# Recognizing an acidic helical face with a nanobody

A protein surface that mixes exposed hydrocarbon with carboxylates poses a double problem. A binder must cover the nonpolar side chains while leaving the neighboring charges either hydrated or paired. The target here, a bacterial plasmid stabilization protein, offers such a surface along its helices, and the binder is a nanobody.

Target sequence: MRLEFHPEAELELIEAAVYYETQVPGLGERFESEIRRATDLLLDQPGIGLPANPNLRKIILTRFPFTLYYSVTADVLRIEAVAHQHRRPGYWRMRVGG

Starting nanobody: QVQLQESGGGLVQPGGSLRLSCAASGRIDSRNIMSWFRQAPGKEREFVATAIWGSGRAFYADSVQGRFTVSRDNAKNTVYLQMNSLKPEDTAVYYCAINREGGSLFGNLYWGQGTQVTVSS

Backbone model:
Amino acid sequence: MRLEFHPEAELELIEAAVYYETQVPGLGERFESEIRRATDLLLDQPGIGLPANPNLRKIILTRFPFTLYYSVTADVLRIEAVAHQHRRPGYWRMRVGG
Amino acid sequence: QVQLQESGGGLVQPGGSLRLSCAASGRIDSRNIMSWFRQAPGKEREFVATAIWGSGRAFYADSVQGRFTVSRDNAKNTVYLQMNSLKPEDTAVYYCAINREGGSLFGNLYWGQGTQVTVSS
């Protein structure tokens, strides 16, 4: 199974990591590690996330106030959003549109 | 491989301004971040500011917020640091850095050679 990021989700990851790193040296790296740990888990067990929309699932990070929204199609796990908990629910809907 | 060249450092009086440039050779894409760090004698290197290439969004250390501005020129692969209202505590060697493609955002950075900024009356 291959891991992909929607371009906007990748920017959300980068912006969050940079924000944390500017607050506390090393914290951005910890955020990146938490994302990698979550995506590794999803690659191993893609069905572990909670339903979020038809064809979309979510997993809540344990150490940061973020939720990963993802889809699985064919042999691709795609991260559709790296969403801070204070963002409006569903702001990412146009990314999975269809 | 990316090579970075800083310029624009110098001697300036307190309250003055300087504009630093960091030119990159090689390809920069939307996932890159370009950052400014500084190191004063006897101190650890510290973060100053960063720009996310893809979004243009910038982040600043608290000590420079409101006084320093980062901007980019996509056509020249160049990031600028406009430093206003300079204080003696801003005296340092300023380094430009960029993350490697596919690597950690903050580890194994490409670094420039540094440019000296001295704020003295």

Residues are numbered sequentially along each chain, without an antibody numbering scheme. All structures are models, and the effects on binding are predicted from them rather than measured.

The target's I14, A17, V18 and Y19 lie among the glutamates E10, E15, E21, E29 and E32. The starting binder meets this face with all three of its variable loops, CDR1 to CDR3, and with framework residue F47, which rests on the target's T22. Each design is made from the working design, the best so far, and compared with it.

## The loops around E15 and E29

The binder with S55Q and G107S is predicted to bind more weakly than the start. In CDR2, S55 hydrogen-bonds to the target's E15, whereas the longer glutamine only grazes the target's L11. In CDR3, the new serine gains a hydrogen bond to the target's E29, but elsewhere the binder's I33 and I52 lose their packing on V18. One polar bond replaces another, so the lost nonpolar contact may account for the deficit.

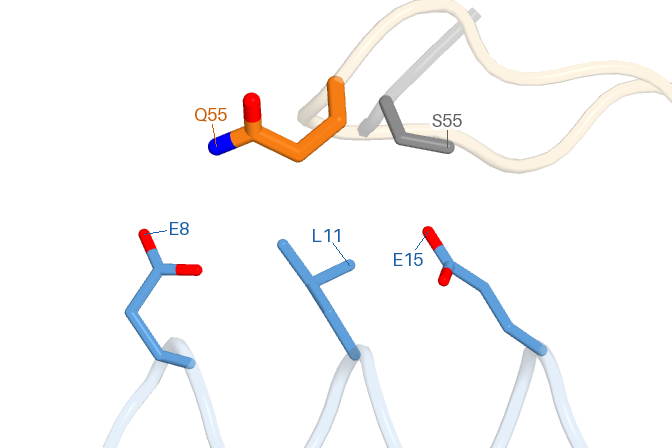
S55Q near the target's E8, L11 and E15, with the old side chain in gray, the new one in orange and target residues in blue. Here and below, any dashes link polar atoms that lie close in one sampled model; a bond that most other predictions lack is treated as absent in the text.

The binder is next changed by I52V and G107E, and the predicted result is stronger binding. The shorter valine in CDR2 keeps the target's I14 and E15 but gives up V18, which the binder's T50 now touches. E107 packs on the target's E29 despite their like charges, and the binder's R31 loses its salt bridge to the target's E10. Closer packing may outweigh these electrostatic costs, though neither mutation can be credited alone. Both enter the working design.

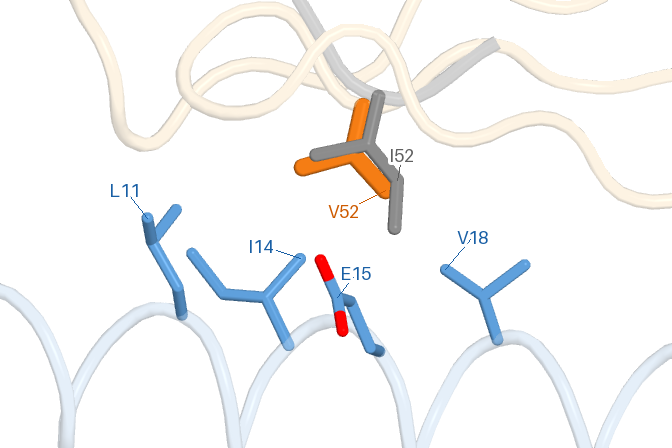
I52V beside the target's L11, I14, E15 and V18.

When I33V, S55Y and F106P are introduced, predicted binding is greatly weakened. The complex cannot be modelled reliably, so only the former contacts can be described. I33 in CDR1 covers the target's V18, S55 bonds to E15, and F106 in CDR3 spreads across A17, V18, E21, G28, E29 and E32. Proline lacks that broad ring face and constrains the backbone, making it a plausible contributor.

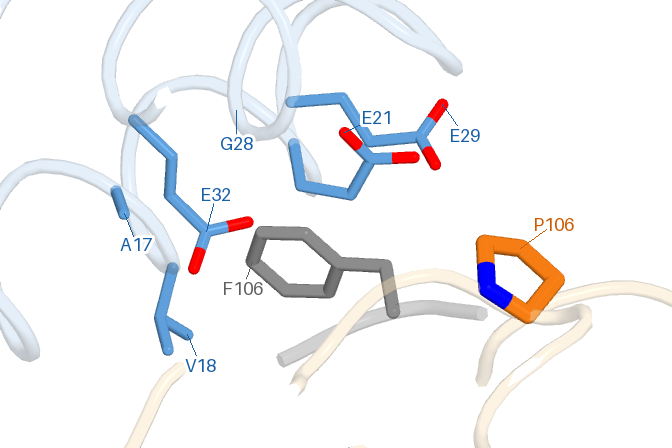
F106P laid onto the earlier design's pose, with the target's A17, V18, E21, G28, E29 and E32.

## The flanks at E10 and E32

With S104G and L109D, both in CDR3, the binder is expected to be weaker than the working design. Glycine lacks the hydroxyl with which S104 bonds to the target's E32, while position 109 makes no stable contact as either residue. The pose shifts: the binder's R31 leaves the target's E10 and I14, I33 moves from V18 to I14, and F47 and V52 gain contact with V18 and L11, respectively. Either mutation might alter how the loop sits.

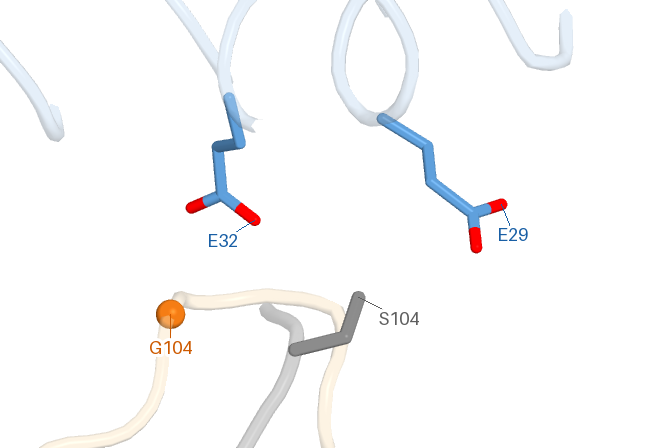
S104G near the target's E29 and E32.

Changing the binder by R31K, S55G and E107S impairs predicted binding. Lysine in CDR1 forms a salt bridge with the target's E10 but lacks the arginine's contact with I14. G55 cannot supply the serine's bond to E15, while S107 replaces packing and like-charge proximity with a hydrogen bond to E29. The new polar interactions apparently do not repay what is lost.

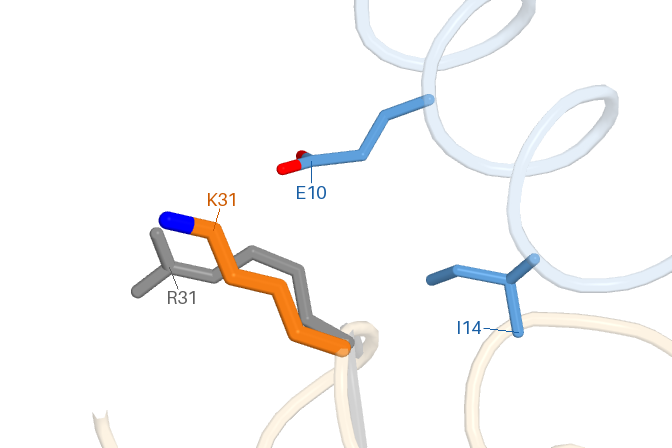
R31K with the target's E10 and I14.

When R31G, A58T and S104F are introduced, modelled binding weakens. G31 loses the arginine's hold on the target's E10 and I14, and position 58 in CDR2 stays out of steady contact. F104 trades the serine's hydrogen bond for packing on the target's F5, L13, E32, I35 and R36. The pose shifts, however, taking the binder's I33 and T50 off V18 and breaking the bond from S55 to E15. Reaching a new patch may come at the expense of the existing fit.

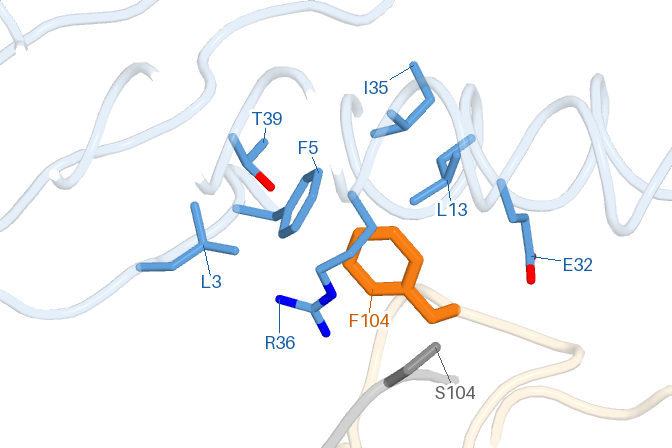
S104F with the target's F5, L13, E32, I35 and R36, the old binder laid onto the new pose.

## The nonpolar center and the adjoining loops

The design with S30G and I33V, both in CDR1, is a weaker predicted binder. Position 30 skims the target's L11 and I14 as serine, and only L11 as glycine, while V33 still packs on V18. These small differences leave the result largely unexplained, although valine offers less surface and glycine may loosen the loop.

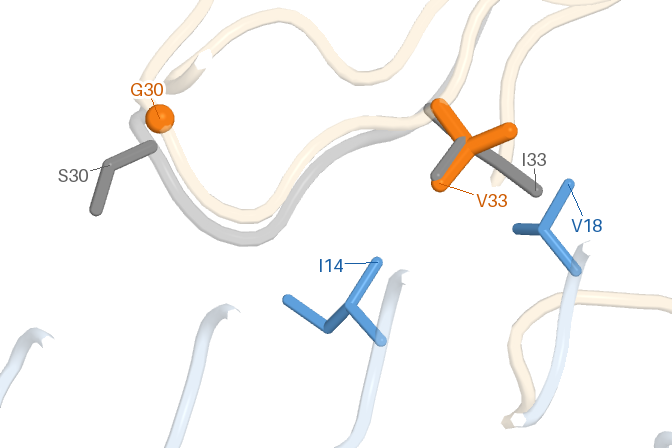
I33V and S30G near the target's I14 and V18.

The binder is changed by S30G, F59S and S104D, and a large predicted loss follows. G30 again only brushes the target's L11. In CDR2, F59 covers the target's E15, V18 and Y19, but serine touches T22 instead. D104 loses the bond to the target's E32, a fellow carboxylate that may repel it. The binder's L105 also loses its backbone hydrogen bond to E32, and E107 no longer packs on E29, so the damage spans both CDR2 and CDR3.

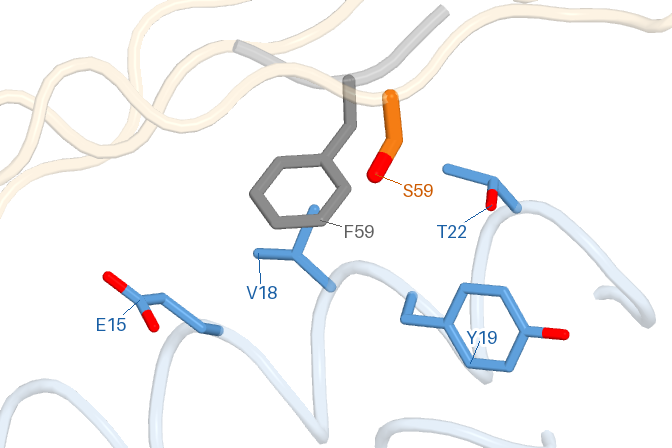
F59S with the target's E15, V18, Y19 and T22.

When F106L and E107S are introduced, predicted binding falls sharply. Of the phenylalanine's wide footprint on the target, leucine retains only E21. S107 scarcely reaches E29, and the binder's R31 regains its salt bridge to E10. The loss of the ring is the likelier cause, since a flat side chain can lie over small residues such as the target's A17 and G28, but this pair does not isolate it.

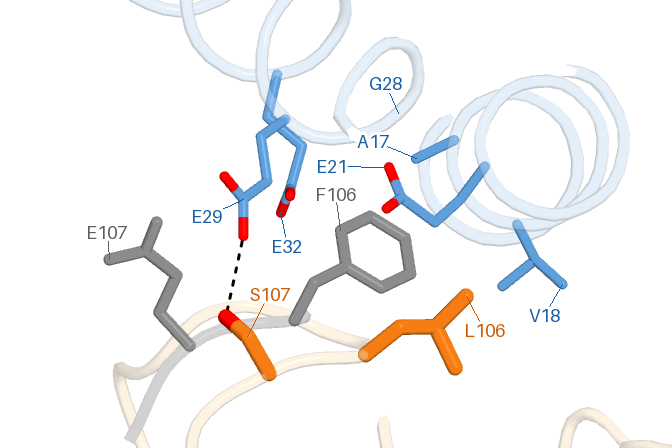
F106L and E107S against the target's A17, V18, E21, G28, E29 and E32.

The binder with L105N and E107R is expected to be much weaker than the working design. Arginine packs on the target's E29 and forms a salt bridge with it, apparently an ideal match. Polar N105, however, loses the leucine's packing on the target's I14 and E32, along with the backbone hydrogen bond to E32. The inference is that an exposed ion pair, which competes with water, cannot make up for this anchor.

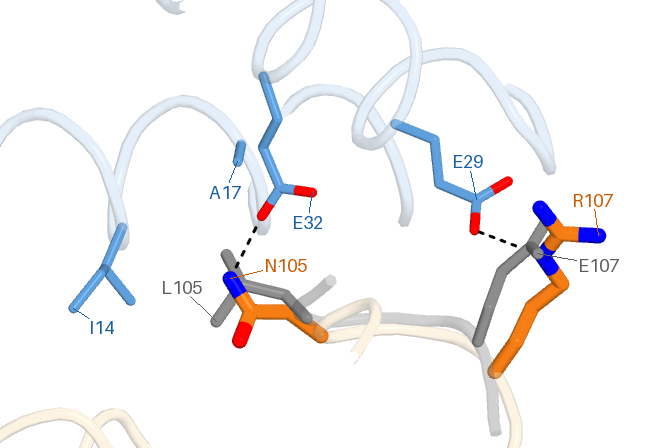
L105N and E107R with the target's I14, A17, E29 and E32.

Changing the binder by F59Y and S104T severely impairs predicted binding. Tyrosine keeps the target's E15 and V18 but exchanges Y19 for I14, and threonine fails to retain the serine's bond to E32. The binder's T50 stops packing on V18 and R57 stops packing on E15, although R31 recovers its salt bridge to E10. Adding just a hydroxyl and a methyl group seems enough to disturb the fit.

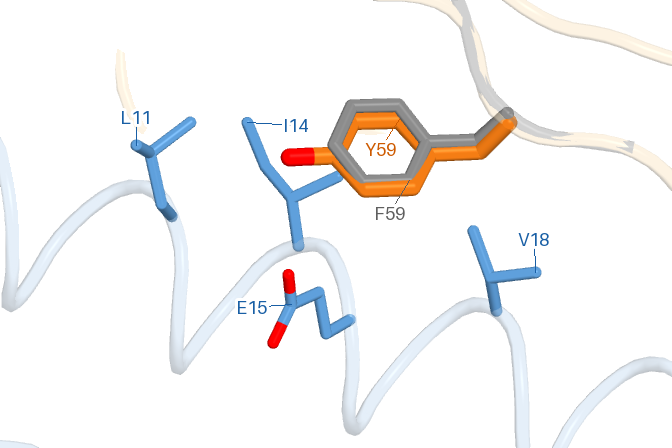
F59Y with the target's L11, I14, E15 and V18, the old binder laid onto the new pose.

## CDR3 along the helical face

When D29S, S104G and N108Y are introduced, predicted binding improves. Neither position 29 in CDR1 nor position 108 in CDR3 makes steady contact, before or after. G104 gives up the hydrogen bond to the target's E32, the binder's F106 leaves E32 as well, and R31 regains its salt bridge to E10. E107 no longer packs on the target's E29, which also removes the close pairing of like charges.

The contacts explain the gain only in part, and removing an aspartate may help near so acidic a target. S104G earlier accompanied a loss, so its own contribution is uncertain, but the serine's bond is evidently dispensable here. All three mutations join the working design.

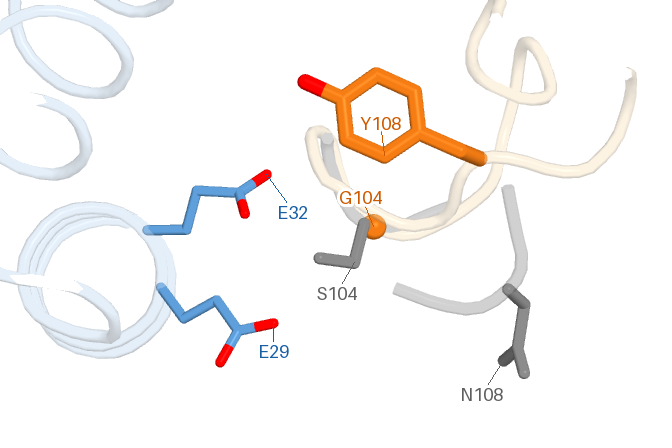
S104G and N108Y with the target's E29 and E32.

The design with I33V and L105F is a weaker predicted binder than this new working design. V33 still touches the target's V18, and F105 keeps the leucine's contacts while adding the target's L13 and A17. The wider footprint does not explain the decline. The ring may fit less comfortably, or I33V, which has appeared only in weaker designs, may carry the cost.

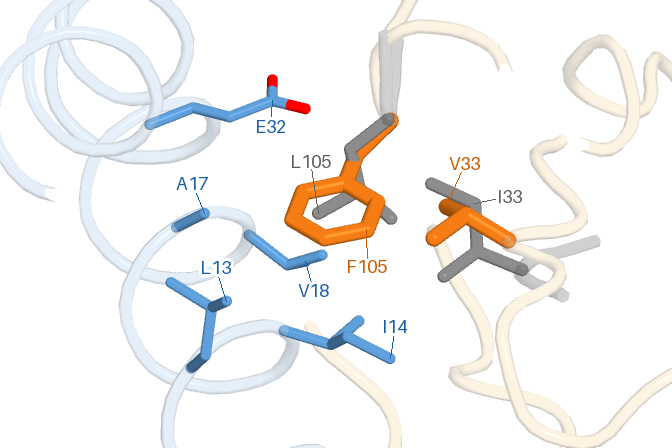
L105F and I33V with the target's L13, I14, A17, V18 and E32.

The binder is changed by T50S, S55R and F106P, and predicted binding suffers heavily. No dependable pose emerges. The mutations remove a methyl group from a residue that packs on the target's V18, replace the small partner of E15, and take away the ring lying over A17 and G28. Both designs with P106 behave this way, which implicates proline, although both also alter S55.

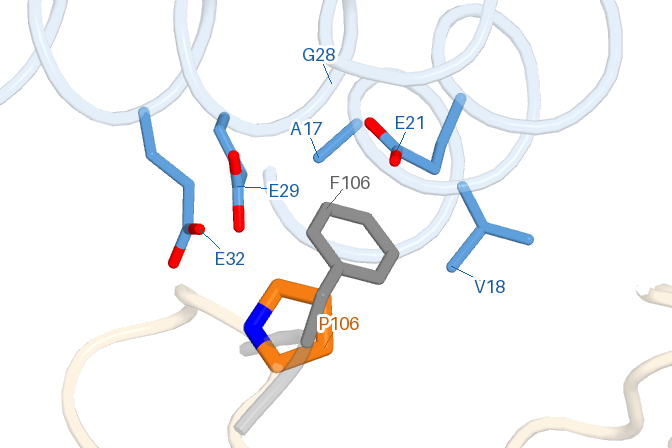
F106P laid onto the earlier design's pose, beside the target's A17, V18, E21, G28 and E29.

When G54V, F59M and F106L are introduced, binding is expected to weaken greatly. The model again settles on no trustworthy arrangement. Valine adds bulk to CDR2 where glycine only grazes the target's L11, and the other mutations remove both phenylalanines that pack on V18. Flexible aliphatic chains may be poor substitutes for these rings.

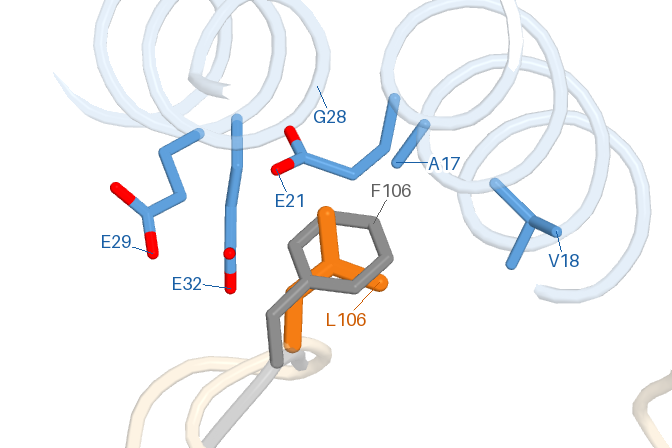
F106L with the target's A17, V18, E21, G28 and E29.

The binder with I33L, S55L and F106W is predicted to be far weaker than the working design. L33 keeps the target's V18, while L55 packs on L11 and E15 but cannot hydrogen-bond to the carboxylate. W106 preserves the phenylalanine's contacts and adds a hydrogen bond to the target's E32. The binder's L105, however, loses its backbone bond to E32, and T50 leaves V18. The larger ring may displace its neighbors, or the cost may lie with the leucines.

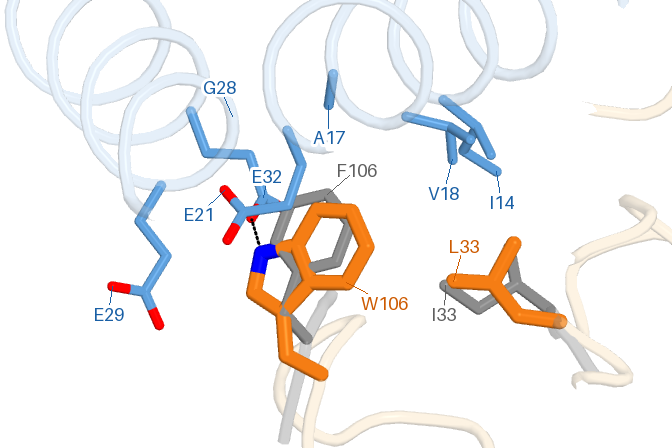
F106W and I33L with the target's I14, A17, V18, E21, G28, E29 and E32.

## The complete interface

The best design carries D29S, I52V, S104G, G107E and N108Y. Its modelled interface is confident, and it is predicted to bind far better than the start.

Final nanobody: QVQLQESGGGLVQPGGSLRLSCAASGRISSRNIMSWFRQAPGKEREFVATAVWGSGRAFYADSVQGRFTVSRDNAKNTVYLQMNSLKPEDTAVYYCAINREGGGLFEYLYWGQGTQVTVSS

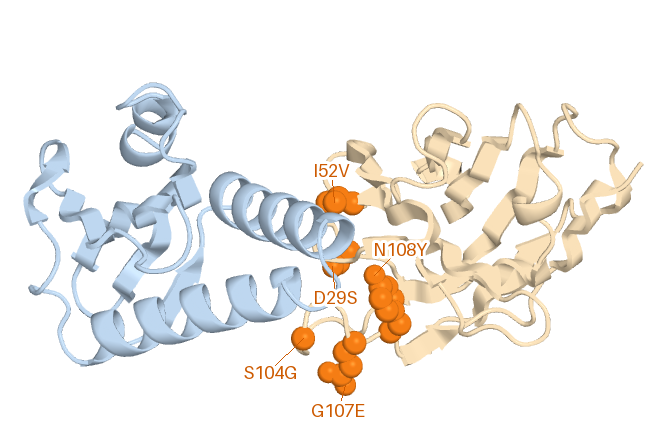
The whole final complex, with the target in pale blue, the binder in pale orange and side chains that differ from the start as orange spheres.

The predictions favor a closely fitted nonpolar center. The binder's I33, T50, F59 and F106 surround the target's V18, while V52 and L105 cover I14 and framework F47 rests on T22. Phenylalanine is favored at 59 and 106, isoleucine at 33 and leucine at 105. Every design that replaces one of these fares worse, even with a similar or larger side chain, though always in the company of other mutations.

At the acidic rim, the models favor the binder's R31 against the target's E10, a small hydroxyl at 55 and arginine at 57 against E15, and the backbone of L105 bonded to E32. Position 104 accommodates glycine or serine, and 107 need not pair with the target's E29. The changes to avoid, on these predictions, are proline or leucine at 106, bulk or negative charge at 104, and any new salt bridge or hydrogen bond gained at the expense of the central packing.